How does an antibody grip a surface that offers so little to hold? This site, on a conserved domain protein from Alphaproteobacteria (possibly just one domain of it), combines an alanine-rich helix with exposed backbone, a few larger hydrophobic side chains and scattered charges. A binder has to cover the nonpolar parts while finding partners for any polar groups it shields from water.

Target sequence: MDADRSLDCTGLVCPLPVLRARKVLSGMAPGQVLAVSATDPAAPRDFDAFCAAAGHTLLDREERDGVFGFRIRRGG

Starting antibody Fv: VH: EVQLVQSGAEVKKPGSSVKVSCKASGYTFTDYSISWVRQAPGQGLEWMGVINPDDGGTNYAQKFQGRVTITADESTSTAYMELSSLRSEDTAVYYCARQGPGLGLELAYWGQGTLVTVSS VL: NFMLTQPHSVSESPGKTVTISCTRSSGISESDDVQWYQQRPGSAPTTVIYEDDKRASGVPDRFSGSIDSSSNSASLTISGLKTEDEADYYCQSYEIITMETVFGGGTKLTVL

All structures and binding outcomes here are computed predictions, not measurements. Residues are numbered sequentially along each chain, and the antibody's are marked heavy or light. Each design adds a mutation to the running best, which at first is the starting antibody.

Is the light M99->K variant a predicted improvement over the running best for binding the target?

Result: No, it is a large step backward. Light M99, in CDR-L3, lies against target V18, D46 and A49, and with lysine there the complex cannot be modelled reliably. Although target D46 might seem to invite a positive charge, the likely problem is the cost of partly burying one where an uncharged side chain fits.

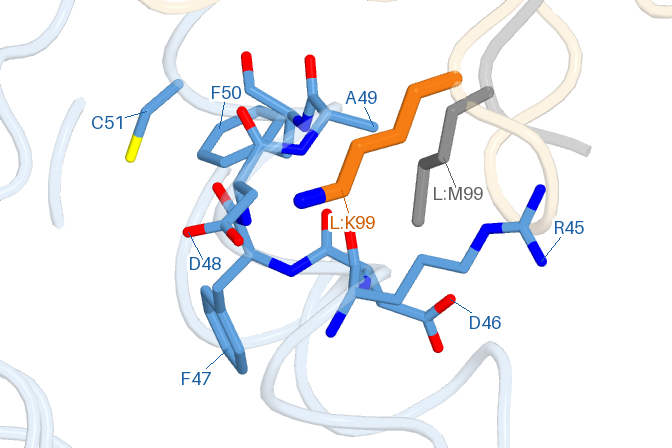
Light M99->K is laid onto the earlier pose near target D46 and A49, with the old side chain gray, the new one orange and the target's residues blue. These views use one predicted model apiece and draw its polar contacts as dashes; the discussion ignores those that don't recur across predictions.

Is the light D33->Y variant predicted to bind less well than the running best?

Result: Yes, much weaker binding is predicted. Light D33, in CDR-L1, has no consistent target contact in this antibody, yet the tyrosine design finds no dependable binding position. The ring's bulk or the lost charge may matter, but the contacts do not explain the drop.

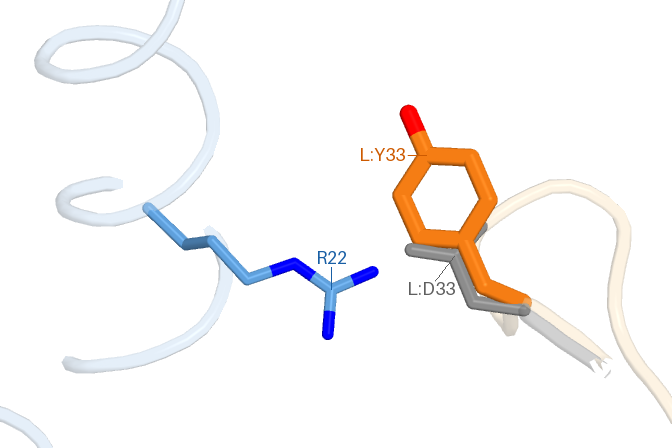
Light D33->Y is laid onto the earlier pose beside target R22.

Is heavy D54->K predicted to improve on the running best?

Result: No, it falls far behind. Heavy D54, in CDR-H2, forms a hydrogen bond with target T57 and a salt bridge with target R73. With lysine, the antibody's placement becomes uncertain. Reversing the charge probably turns attraction to the arginine into repulsion.

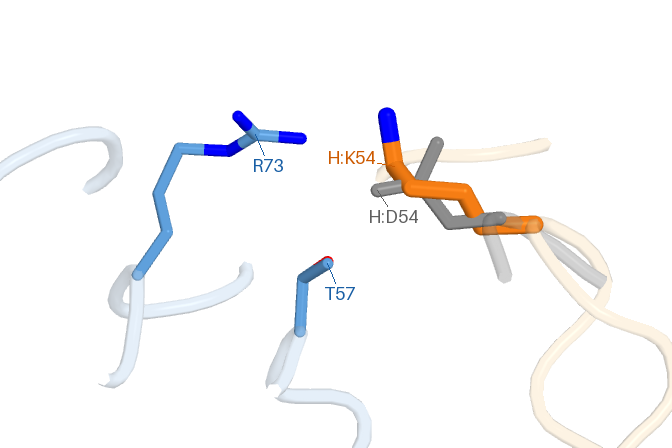
Heavy D54->K is shown with target T57 and R73.

How would light S31->D change the interaction with the target?

Result: It is predicted to strengthen it, and this design becomes the running best. The serine, in CDR-L1, makes no lasting contact, whereas the aspartate grazes target L19, R22 and K23. A negative charge near two basic side chains plausibly helps, since electrostatic attraction does not require tight packing.

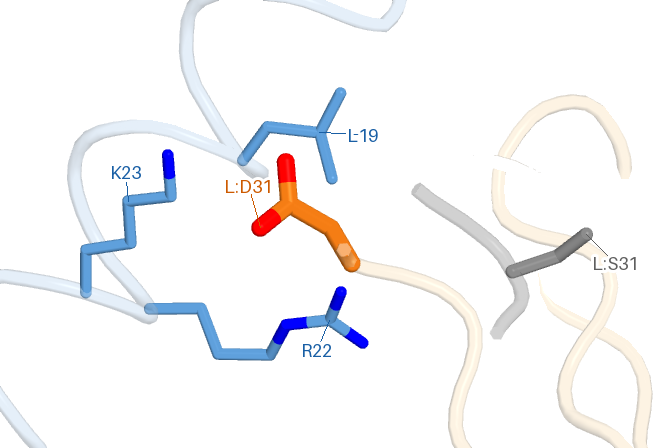
Light S31->D is shown near target L19, R22 and K23, with the old binder laid onto the new pose.

Is the heavy S33->R variant an improvement over the running best in modelled binding?

Result: No, it is a major setback. Heavy S33, in CDR-H1, hydrogen-bonds to the backbone of target A52 and G55, where the helix ends. The arginine design docks differently, and its new side chain only brushes target C14 and P15. There is probably no room for a long residue so close to the target backbone.

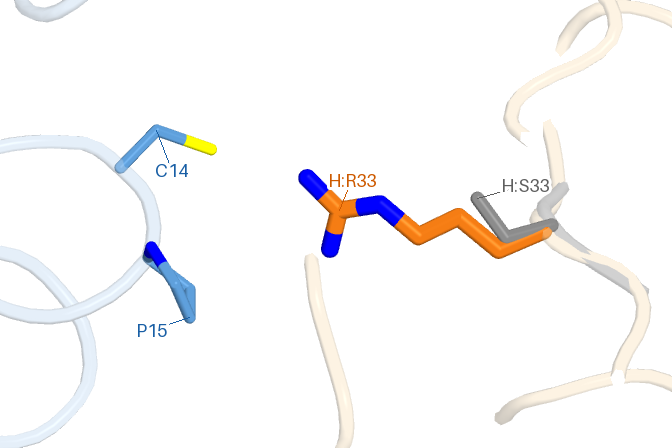
Heavy S33->R is shown near target C14 and P15, with the old binder laid onto the new pose.

Is heavy Q99->I expected to bind less well than the running best?

Result: No, better binding is expected, and the mutation is carried forward. The glutamine, in CDR-H3, hydrogen-bonds to the backbone of target A54, while isoleucine rests against that alanine. Elsewhere, heavy D31 gains a main-chain hydrogen bond with target G76, and heavy L103 loses contact with target G75 and G76. Nonpolar packing may suit this spot better than an amide that must shed water to bond, though the neighboring shifts could also contribute.

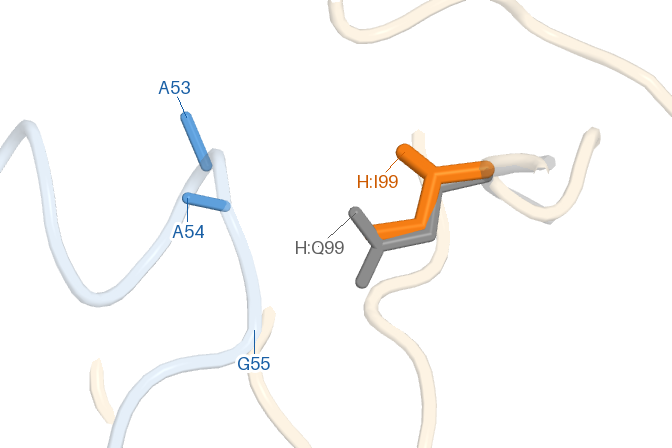
Heavy Q99->I is shown with target A53, A54 and G55.

Is light I96->F predicted to be an improvement on the running best?

Result: Yes, and it becomes the new running best. The isoleucine, in CDR-L3, touches target P15, V18 and L19. Phenylalanine keeps these partners and also reaches target R22 and F50. Light D31 now settles against target L19 and light D33 forms a salt bridge with target R22, while heavy L105 loses contact with target A53. The ring seems to fill this hydrophobic patch more completely and may help seat CDR-L1.

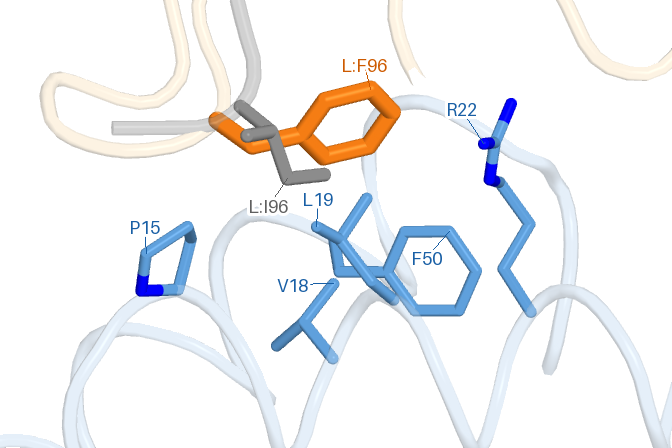
Light I96->F is shown with target P15, V18, L19, R22 and F50.

How would heavy V50->L affect the interaction with the target?

Result: It is predicted to weaken it greatly. Both side chains at this CDR-H2 position contact target A52 and A53. With leucine, heavy N52 gains a hydrogen bond to the backbone of target C51, but heavy N59 comes away from target A49. The longer side chain may disturb a close fit against the helix, although these modest changes do not fully explain so large a loss.

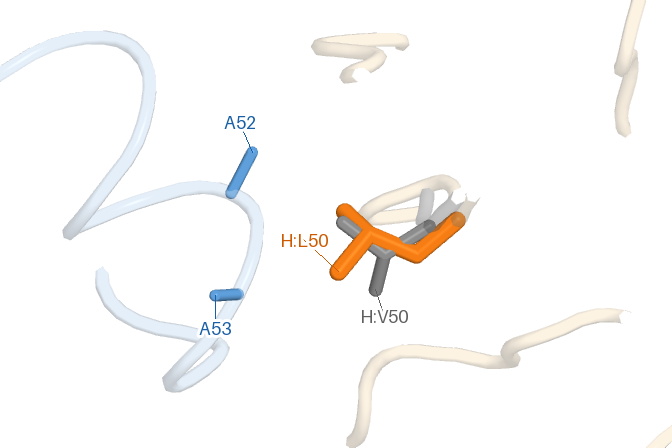
Heavy V50->L is shown with target A52 and A53.

Does heavy S33->M improve on the running best in predicted binding?

Result: No, it is far worse. Methionine lacks the hydroxyl that lets serine bond to the backbone of target A52 and G55, and no trustworthy complex emerges. Because methionine is neutral, arginine's charge was probably not the only difficulty at this position.

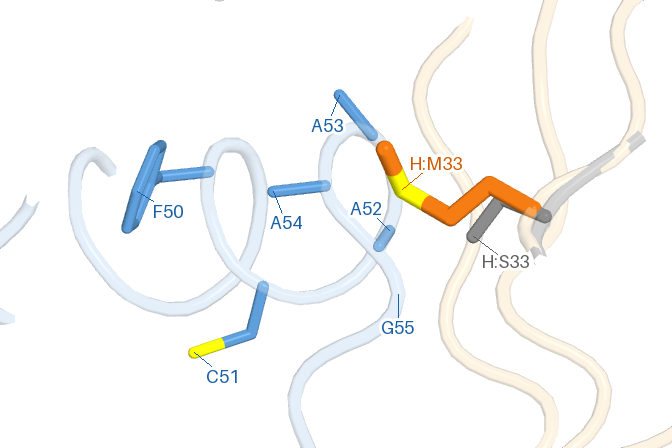
Heavy S33->M is laid onto the earlier pose beside target F50 through G55.

Is weaker binding predicted for heavy V50->Y than for the running best?

Result: Yes, far weaker binding is predicted. Tyrosine keeps valine's contacts with target A52 and A53, and it also touches target A49 and hydrogen-bonds to its backbone. However, heavy S33 loses its bond to target G55. As with leucine, extra bulk appears to add contact in one place at the expense of the surrounding fit.

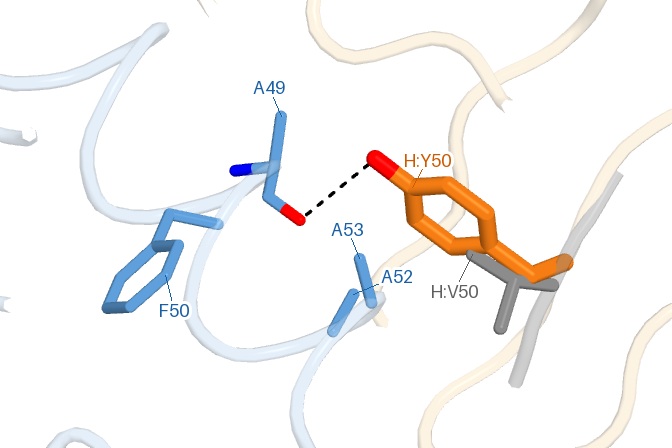
Heavy V50->Y is shown with target A49, F50, A52 and A53.

Is heavy S33->H predicted to bind the target better than the running best?

Result: No, it is a long step backward. The serine's bonds to target A52 and G55 give way to a complex with no well-defined arrangement. Histidine can form hydrogen bonds too, but its ring presumably cannot do so in the space that suits a hydroxyl.

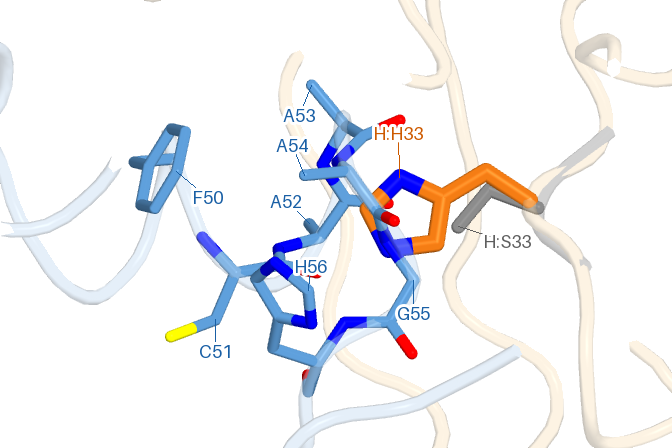
Heavy S33->H is laid onto the earlier pose beside target F50 through H56.

How would heavy D31->N change the interaction with the target?

Result: Predicted binding stays about the same, so the running best stands. Asparagine at this CDR-H1 position loses the aspartate's packing against target G76 but keeps the hydrogen bond to it. That bond joins the two backbones, which may be why removing the side chain's charge matters little.

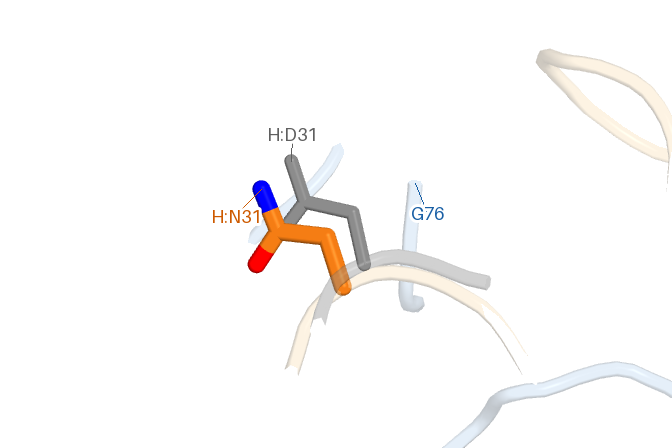
Heavy D31->N is shown with target G76.

Is the heavy S33->E variant a computed improvement over the running best?

Result: No, it ranks far below it. Glutamate replaces the hydroxyl that bonds to target A52 and G55, and the antibody can no longer be placed with confidence. A carboxylate has no hydrogen to offer backbone carbonyls. With basic, neutral, aromatic and acidic replacements all faring badly, the shared cause is probably greater size together with the lost hydroxyl.

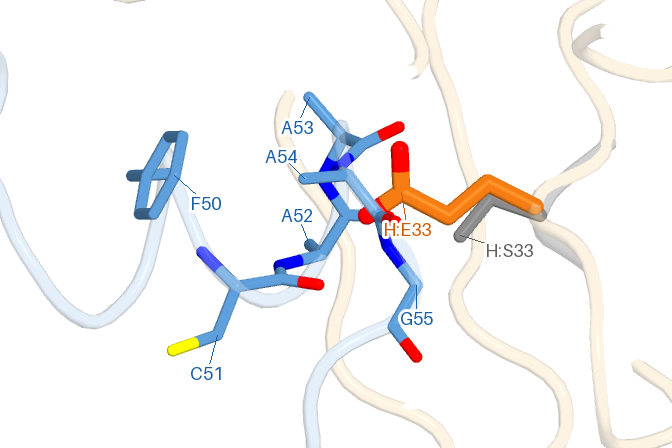
Heavy S33->E is laid onto the earlier pose beside target F50 through G55.

Is heavy L103->I expected to bind less well than the running best?

Result: No, comparable binding is expected, and leucine stays. In the running best, heavy L103 of CDR-H3 leans on target S26 and hydrogen-bonds through its own backbone to target R22. Isoleucine does the same, suggesting that the position of the side chain's branch is unimportant here.

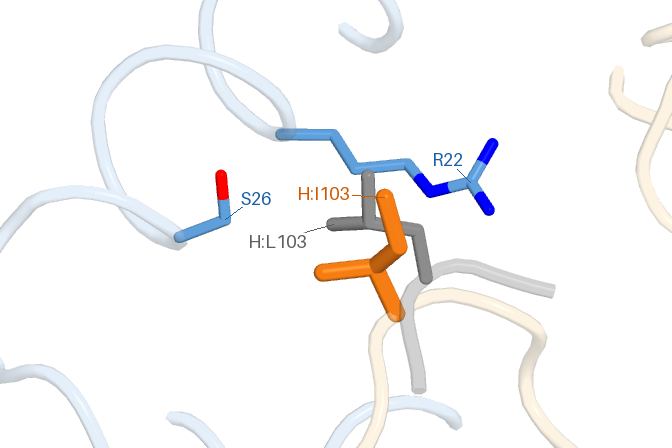
Heavy L103->I is shown with target R22 and S26.

Is heavy L103->Y predicted to be an improvement on the running best?

Result: No, the two are roughly equal, and the mutation is not kept. Tyrosine preserves the backbone bond to target R22 and the contact with target S26. The backbone of light I97 also gains a hydrogen bond to target R45, with no evident benefit. Heavy position 103 seems open enough to accept a ring without rewarding it.

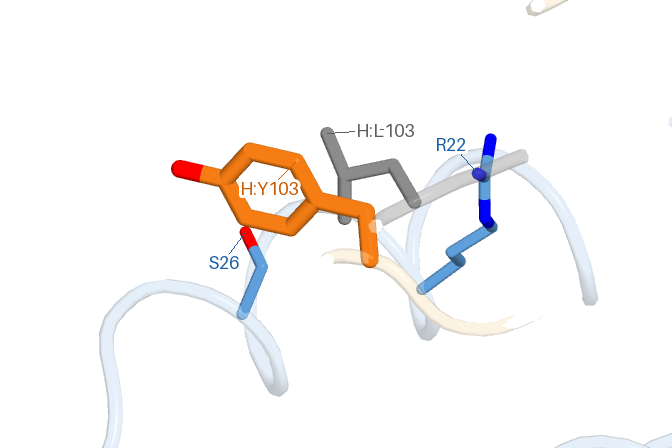
Heavy L103->Y is shown with target R22 and S26.

How would light I97->T alter the interaction with the target?

Result: It likely would not change predicted binding, and the running best is retained. The isoleucine, in CDR-L3, touches target P15, while threonine touches the adjacent C14 instead. Both side chains branch close to the backbone, and one small contact apparently substitutes for the other despite the added polarity.

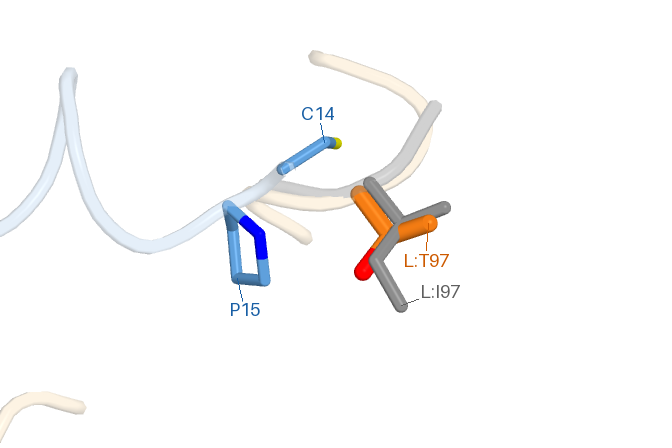
Light I97->T is shown with target C14 and P15.

Which design comes out best overall?

It is light S31->D + heavy Q99->I + light I96->F, which has a confidently modelled interface and is predicted to bind far better than the starting antibody.

Final sequence: VH: EVQLVQSGAEVKKPGSSVKVSCKASGYTFTDYSISWVRQAPGQGLEWMGVINPDDGGTNYAQKFQGRVTITADESTSTAYMELSSLRSEDTAVYYCARIGPGLGLELAYWGQGTLVTVSS VL: NFMLTQPHSVSESPGKTVTISCTRSSGISEDDDVQWYQQRPGSAPTTVIYEDDKRASGVPDRFSGSIDSSSNSASLTISGLKTEDEADYYCQSYEFITMETVFGGGTKLTVL

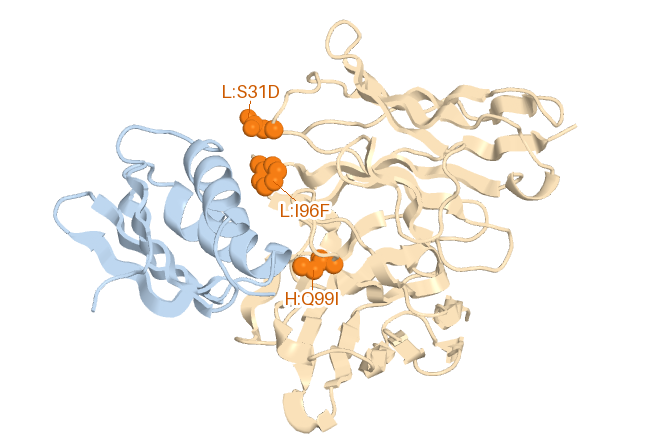
The whole final complex has the target in pale blue and the binder in pale orange, with the side chains of light D31, heavy I99 and light F96 as orange spheres.

What does this target want from a binder?

The predictions favor a close fit around the helix end at target A52 through G55. That means a small hydroxyl at heavy S33 for the exposed backbone, a compact hydrophobic side chain at heavy V50, and nonpolar packing from heavy I99 against target A54. On the patch around target V18, they favor an aromatic ring at light F96 and an uncharged side chain at light M99. Acidic residues suit the target's basic ones, with heavy D54 facing target R73, and light D31 and D33 near target R22.

Heavy positions 31 and 103 and light position 97 tolerate the mutations tried, without a predicted gain. The changes to avoid, by these predictions, are larger side chains at heavy 33 or 50, lysine at heavy 54 or light 99, and tyrosine at light 33.